# Fitting a minibinder to a Campylobacter ABC transporter substrate-binding protein

How should a small helical protein cover a surface where aromatic rings and leucines lie beside charged side chains? Burying nonpolar atoms releases ordered water, whereas burying polar ones costs energy unless they find partners. A largely helical site on an ABC transporter substrate-binding protein from Campylobacter poses this problem.

Target sequence: KSYEAAGGGTYFDYEIKLSGGANAANFGGFRILNKEEILAQNPDVILFSNFDELTPQDFFNDKILKNVKAVKQKAVYKMPLGGDMWEPPTGESHLGWAWFSVLFSGQAHINLKDEMKKSYKLLYDYDLSGDEIAQILRFDLNGESKFYELFR

Starting binder: SLLDYLEEQKKKVGEIKTMEDLKKAMKEVYEEAVKLSKSEKKRELMEPIYNIFDTIANVIEENSTEENALSAEELQNILLIFIQMLQAVANQ

Computed backbone of the complex, before any changes:
């Protein structure tokens, strides 16, 4: 069982997903693992739902979980939440794929802020501000996570 | 129709086996979806979806090794998700 968010946006690079498991694609299918199970799976990346009370800092400060590869590397992220979810196929879920691609590659091949502004203008006739972008991306929680500076 | 075309293409994702197949399929589906769309707004929304997925495919290919290469099933899932995102735009 995996403790990361299971969403519609499944990545196909096994180095990016939890070791020994695919991201659970069944919506509403978040699974709870105990700390020992998470340590045994030793995932490269941890993602969790906006509806989960957990934060990346909960992982960074945990005496057991700090030994997990993803936690050592700070590859722990709360899923963004915009006008719609980014996990299932929605009108703005391509932004979630751009988000994952930047974080997993460590390269800003896609300017996520520009894509968010473009998509929100087209979808909602709305001009996203820098502060609103930071809120959607959950910089309050993800700001210390690996590669998150690439979204500034 | 655009929705009929996209639904038909979802049934054919099992035909792709390689990254070359994936890139070709995404381009062909995108180009036909644009031609079938009567809405300039929908065409504009589909463009960043295609550009993002094409960029992602190139990044994956550039970082690919024999040990981490995507399987045919994984490539098929990427194409399926790409088509589903175009469907989300088409339904707006």
């Amino acid at each position: 069982k995996s403790y990361e968010a299971a969403g519609g946006g499944t990545y196909f690079d096994y180095e990016i997903k939890l070791s020994g498991g695919a991201n659970a694609a069944n919506f509403g299918g978040f699974r709870i693992l105990n700390k020992e199970e998470i340590l045994a799976q030793n995932p490269d990346v941890i993602l969790f739902s906006n509806f989960d009370e957990l934060t990346p800092q909960d992982f960074f400060n945990d005496k057991i979980l700090k030994n997990v590869k993803a936690v050592k590397q700070k590859a722990v992220y709360k899923m963004p939440l915009g006008g719609d979810m980014w996990e299932p196929p929605t009108g703005e879920s391509h932004l979630g794929w751009a988000w994952f691609s930047v974080l997993f590659s460590g390269q800003a091949h896609i300017n996520l802020k520009d894509e968010m502004k473009k998509s929100y203008k087209l979808l909602y006739d709305y001009d996203l501000s820098g502060d609103e972008i930071a809120q959607i991306l959950r910089f309050d929680l993800n700001g210390e996570s690996k590669f998150y500076e690439l979204f500034r | 129709s655009l929705l009929d075309y996209l639904e038909e293409q979802k049934k054919k994702v099992g035909e792709i086996k390689t990254m070359e197949d994936l890139k070709k399929a995404m381009k062909e589906v995108y180009e036909e979806a644009v031609k079938l769309s009567k809405s300039e707004k929908k065409r504009e929304l589909m463009e960043p979806i295609y550009n993002i997925f094409d960029t992602i495919a190139n990044v994956i290919e550039e970082n690919s090794t024999e040990e981490n290469a995507l399987s045919a099933e994984e490539l098929q899932n990427i194409l399926l998700i790409f088509i589903q995102m175009l469907q989300a735009v088409a339904n707006q």

Every structure and outcome here comes from computation, with nothing measured at the bench. Mutations are always in the binder, and each mutant is compared with its parent, the best design so far.

1. Q: What does I52Y, in helix 3, do? A: Predicted affinity decreases sharply. I52 nestles among target H94, A98, I110 and E115, whereas the tyrosine mutant cannot be placed reliably on the target. The larger ring may not fit this space. The parent stays.

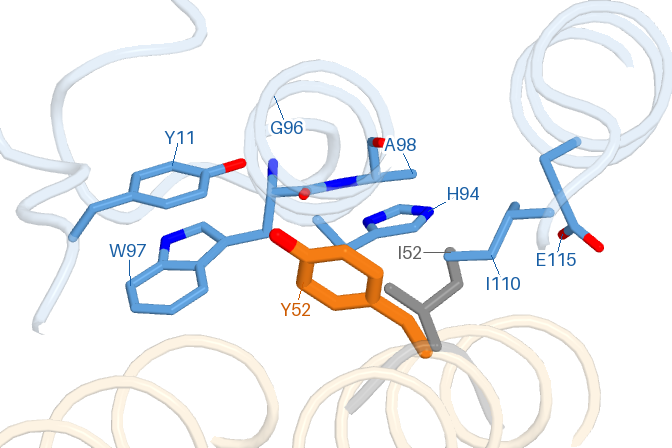
I52Y laid onto the parent's pose near target H94, A98, I110 and E115, with the old side chain gray, the new one orange and target residues blue. Only one of the repeated predictions is pictured each time, with dashes for its possible hydrogen bonds; some don't hold up in repeat predictions, and the text doesn't count them.

2. Q: How does I49H, a turn earlier, compare? A: Predicted binding is essentially unchanged. Both side chains rest against target H94, and histidine adds a hydrogen bond to it. That bond may only repay the cost of taking a polar ring out of water. I49 is retained.

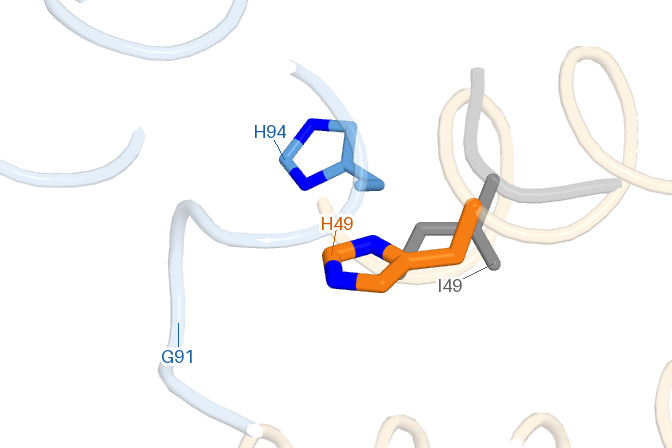
I49H beside target G91 and H94.

3. Q: What follows from M46F with P48I, both in helix 3? A: The mutant is predicted to bind far better and becomes the parent. Neither residue at 46 touches the target consistently. P48 only grazes target E115 and K118, while I48 packs against K118; binder I52 loses its contact with E115. Replacing proline restores a backbone NH and could steady the helix, but neither mutation is tested alone.

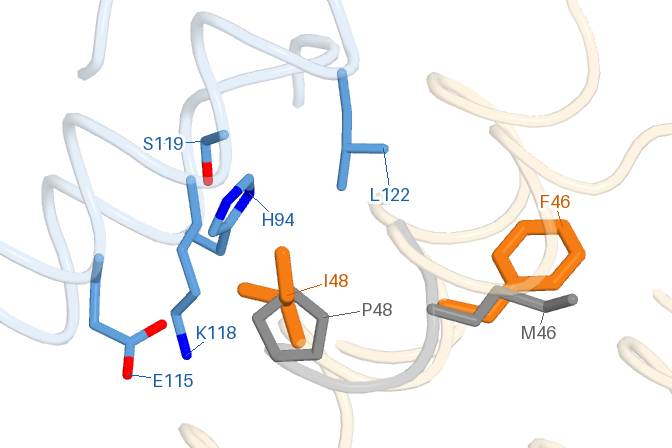
P48I and M46F, with target E115, K118 and L122.

4. Q: What happens when F53Y adds a hydroxyl in helix 3? A: Predicted binding is greatly reduced, so F53 stays. Tyrosine keeps the packing against target W97 and hydrogen-bonds to it, but binder Q84 loses target P89. The hydroxyl may be costly to accommodate even with a partner.

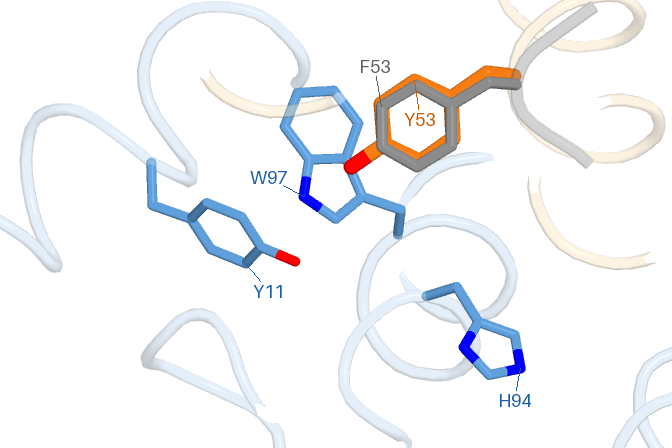
F53Y with target Y11, H94 and W97.

5. Q: How do N68W, in a loop, and A88W, in helix 4, fare together? A: They are computed to be strongly unfavorable and are dropped. N68 has no lasting target contact, and W68 merely brushes target G21 and A22. W88 extends alanine's contact with target T90 to G91, while binder I52 trades target A98 for E115. Crowding against the target loop is plausible, though either tryptophan could be responsible.

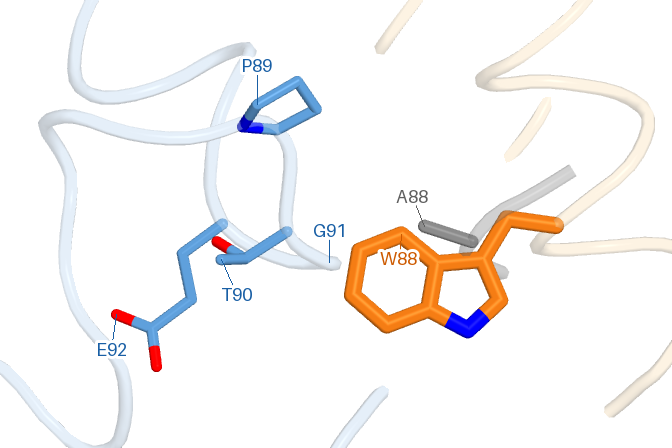
A88W beside target P89, T90 and G91.

6. Q: What is the effect of I81P in helix 4? A: Predicted affinity increases, and this mutant becomes the parent. Like isoleucine, proline lies against target W97. Elsewhere, binder I52 regains target E115 and binder M85 reaches target P89. Proline usually disturbs helices, but here a local adjustment may seat the neighboring side chains better.

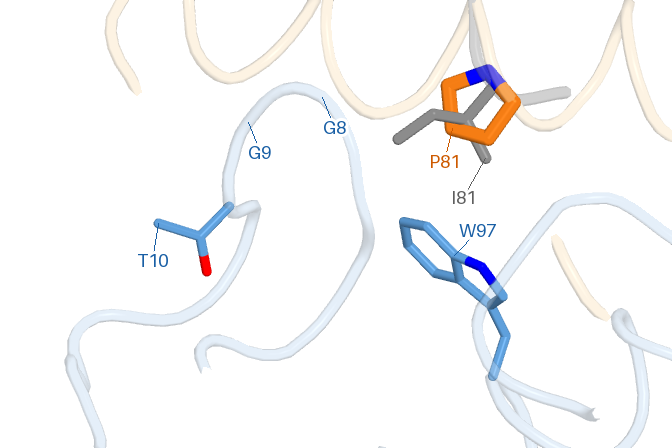
I81P near target G9, T10 and W97.

7. Q: What comes of L45R in helix 3? A: The mutant is far less likely to bind, by the model, and is discarded. Arginine still meets target L122 and L123, but the binder shifts: its Q84 and M85 lose target P89, and its A88 loses target T90. A charged group probably suits this leucine patch poorly.

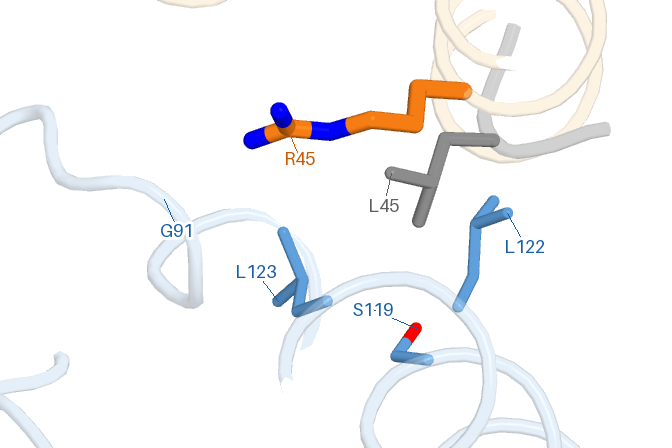
L45R next to target L122 and L123.

8. Q: How does V59H in helix 3 combine with I78K in helix 4? A: Predicted binding is reduced, and the parent stands. H59 keeps valine's contact with target H109 and hydrogen-bonds to target Q107. Position 78 leaves target Y11 for L18, bonding to the target backbone at K17 and L18. The binder moves, gaining some contacts but losing those of Q84 and M85 with target P89, and of T55 with target H109. The new bonds apparently fail to offset the rearrangement.

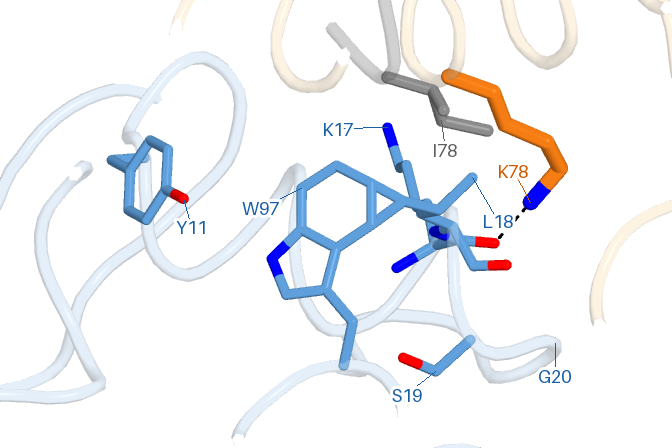
I78K with target Y11, K17 and L18.

9. Q: What about K41R with I52V, both in helix 3? A: Predicted affinity holds about level, and neither is adopted. R41 keeps lysine's packing against target L122 and adds a hydrogen bond to its backbone. V52 retains target H94 and A98 but loses E115. A smaller branched residue seems tolerable at 52, although the two effects could cancel.

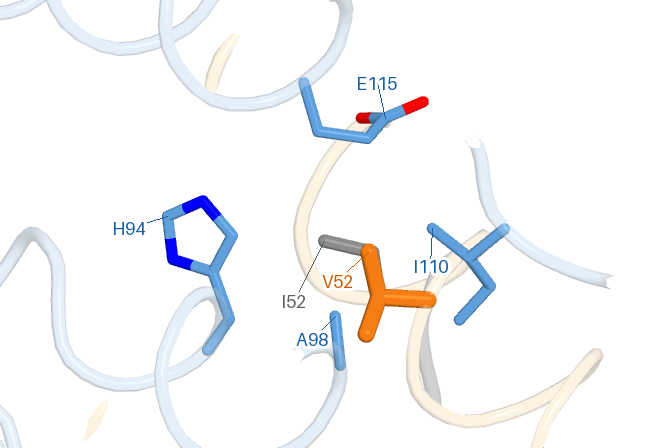
I52V among target H94, A98, I110 and E115.

10. Q: What results from L45Y with I48K in helix 3? A: This pair is predicted to bind worse and is set aside. Y45 keeps target L122 and L123, reaches H94 and S119, and hydrogen-bonds to the G91 backbone. K48 forms a salt bridge with target E115 but brings its positive charge close to target K118, which isoleucine touches without repulsion. That repulsion, the bulk at 45, or both may outweigh the gains.

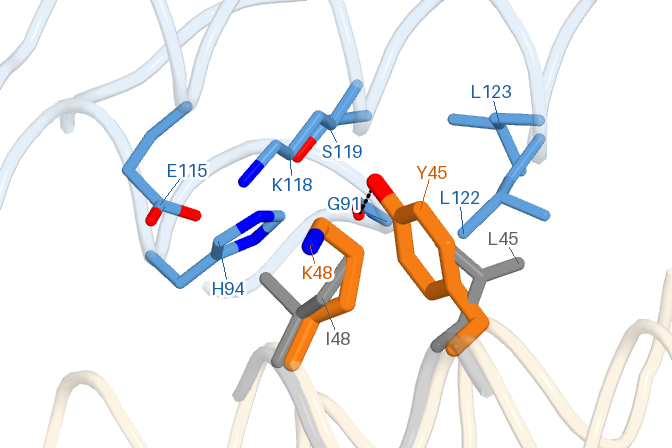
L45Y and I48K with target G91, E115, K118, L122 and L123.

11. Q: What does shortening a side chain through I48V do? A: Predicted binding is about the same, and I48 remains. The binder shifts, and packing against target K118 gives way to glancing contacts with target H94, E115, S119 and L122. Contact with K118 therefore looks dispensable at this position.

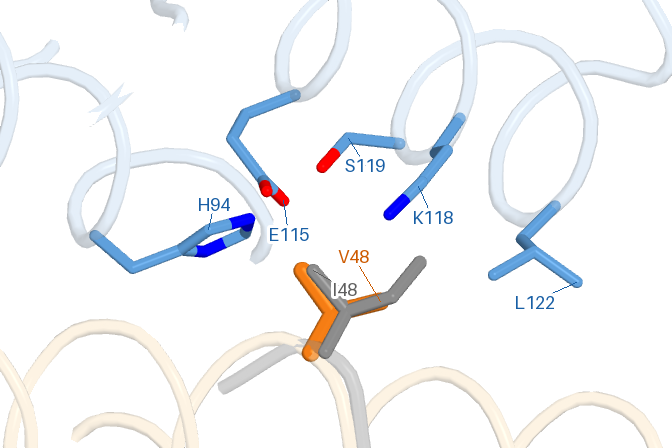
I48V near target E115, K118 and L122.

12. Q: How does I52L in helix 3 fare with M85W in helix 4? A: Predicted affinity decreases steeply, and neither is kept. In the parent, I52 meets target H94, A98 and E115, and M85 meets target P89, S93, H94 and W97. The mutant yields no trustworthy bound arrangement. Leucine's different branching or tryptophan's bulk could spoil the fit around H94.

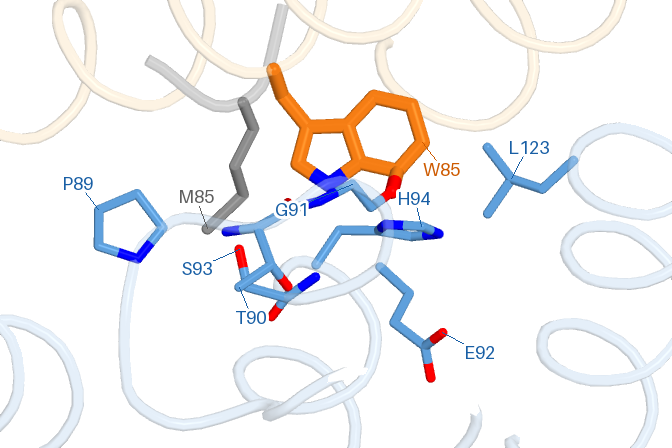
M85W with target P89, S93 and H94.

13. Q: What does L45F do by itself? A: It is computed to be unfavorable, so leucine stays. Phenylalanine keeps target L122 and L123 and adds H94, yet binder helix 4 loses contacts with target P89 and T90. Arginine causes the same losses, suggesting that size or shape matters at 45 as well as charge.

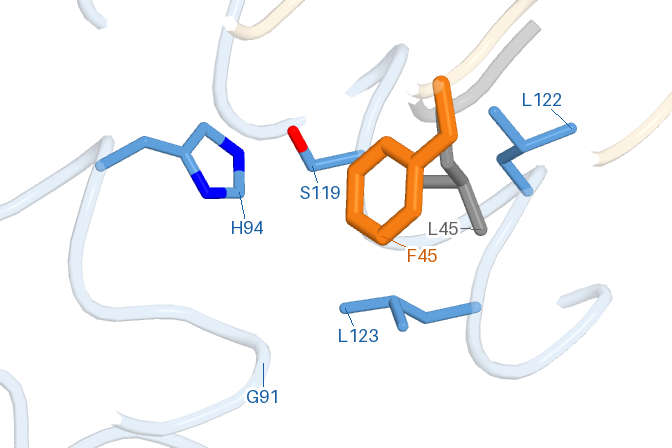
L45F beside target H94, L122 and L123.

14. Q: What happens with I49L in helix 3 and L70M in a loop? A: The mutant is less likely to bind, by the model, and is not carried forward. Position 49 still touches target H94, and position 70 has no persistent target contact before or after. The contacts leave this result unexplained.

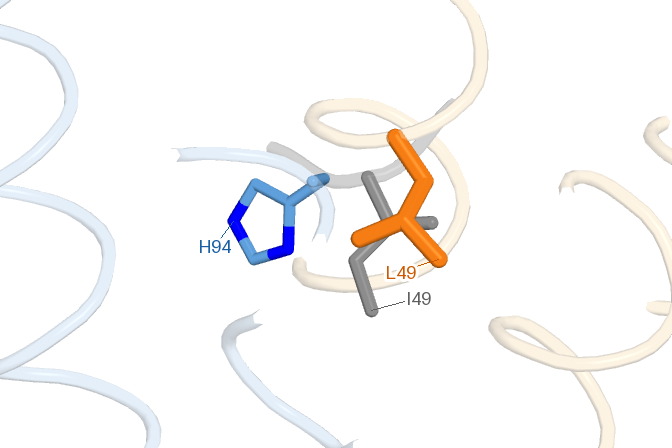
I49L next to target H94.

15. Q: How does M85I in helix 4 compare? A: Predicted binding is improved, making this the parent. I85 keeps target P89, S93 and H94 while giving up W97. Binder F53 now reaches target H94, and binder E74 and N77 meet target Y14. The shorter, branched side chain may let the surrounding surfaces settle together.

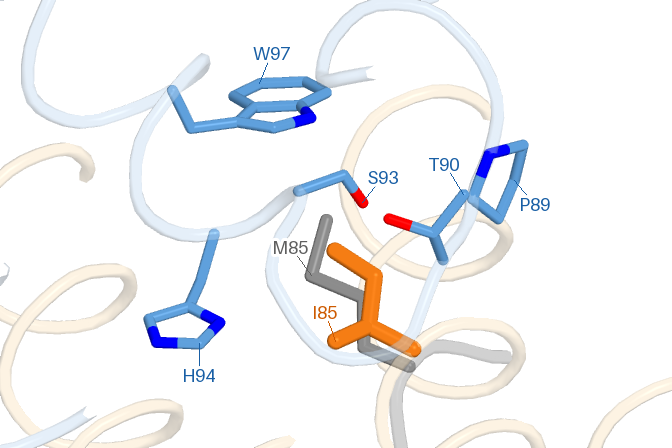
M85I among target P89, S93, H94 and W97.

16. Q: What does L45F do in this parent, alongside V89S in helix 4? A: Predicted affinity decreases, and both are dropped. F45 spreads beyond target L122 and L123 to G91, H94 and S119, while S89 loses valine's contact with target G91. The result agrees with L45F alone, though serine may contribute.

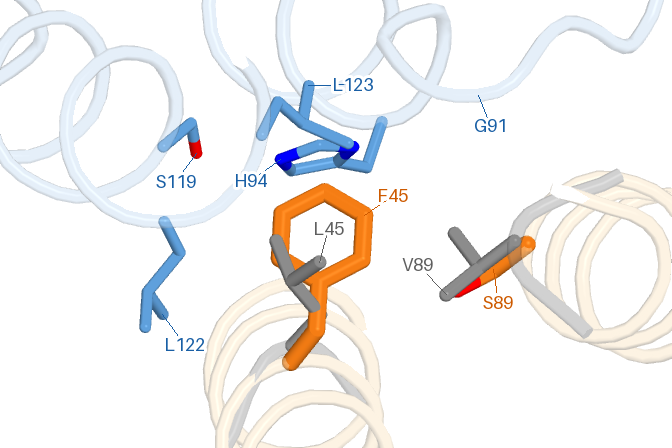
L45F and V89S with target G91, H94, L122 and L123.

17. Q: What follows when E74A removes a charge from helix 4? A: Predicted binding is roughly unchanged, and the parent is kept. E74 lies against target Y14, whereas alanine only skims target D13. As the binder shifts, its N77 leaves Y14 and its I60 gains target F12, which may compensate.

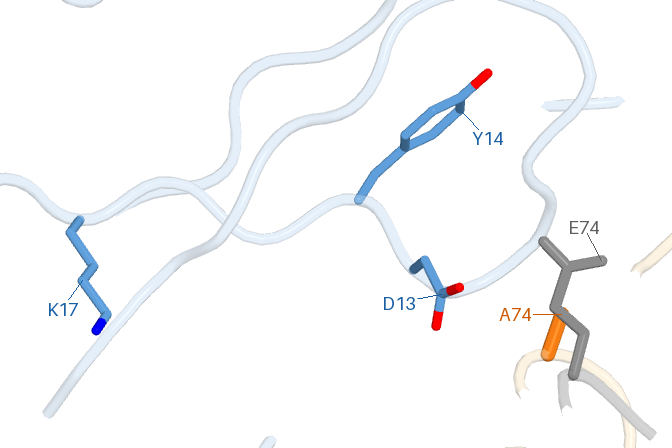
E74A near target D13, Y14 and K17.

The best design overall is mutant 15, which carries M46F, P48I, I81P and M85I. It is predicted to bind far better than the starting binder, and its interface is modelled with confidence.

Final binder: SLLDYLEEQKKKVGEIKTMEDLKKAMKEVYEEAVKLSKSEKKRELFEIIYNIFDTIANVIEENSTEENALSAEELQNILLPFIQILQAVANQ

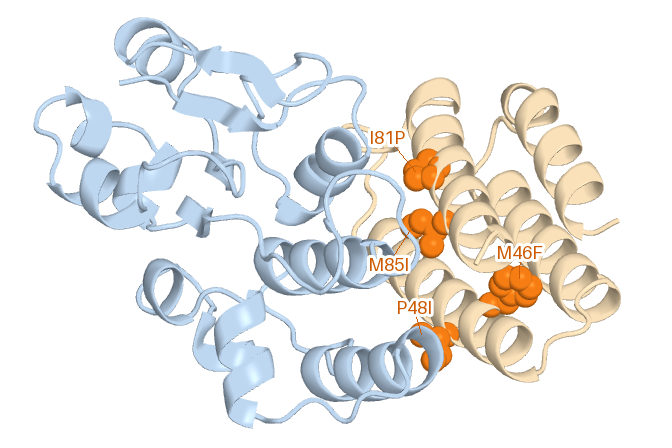
The final complex, with the target pale blue, the binder pale orange and side chains that differ from the start as orange spheres.

What does this target want from a binder? The predictions favor closely fitted, mostly nonpolar side chains on helices 3 and 4. Binder I49, I52, F53, I56, I78, P81 and I85 cover the region around target H94 and W97. Single mutations support proline over isoleucine at 81, isoleucine over methionine at 85, and phenylalanine over tyrosine at 53. Position 52 appears to suit isoleucine or possibly valine, while 49 accepts histidine as well as isoleucine.

Around this center, the predictions favor leucine at binder 45 against target L122 and L123, and isoleucine or valine at 48; position 74 is tolerant of alanine. Binder Q84, I85, A88 and V89 cover the target loop from P89 to G91, and several mutants with reduced predicted binding lose contacts there. The predictions argue against arginine or aromatic rings at 45 and tyrosine at 52. Less certainly, because they come from paired mutations, they also discourage tryptophan at 85 or 88 and lysine at 48 or 78. Avoid trading nonpolar fit for hydrogen bonds, since no mutant that adds one to the target improves predicted binding.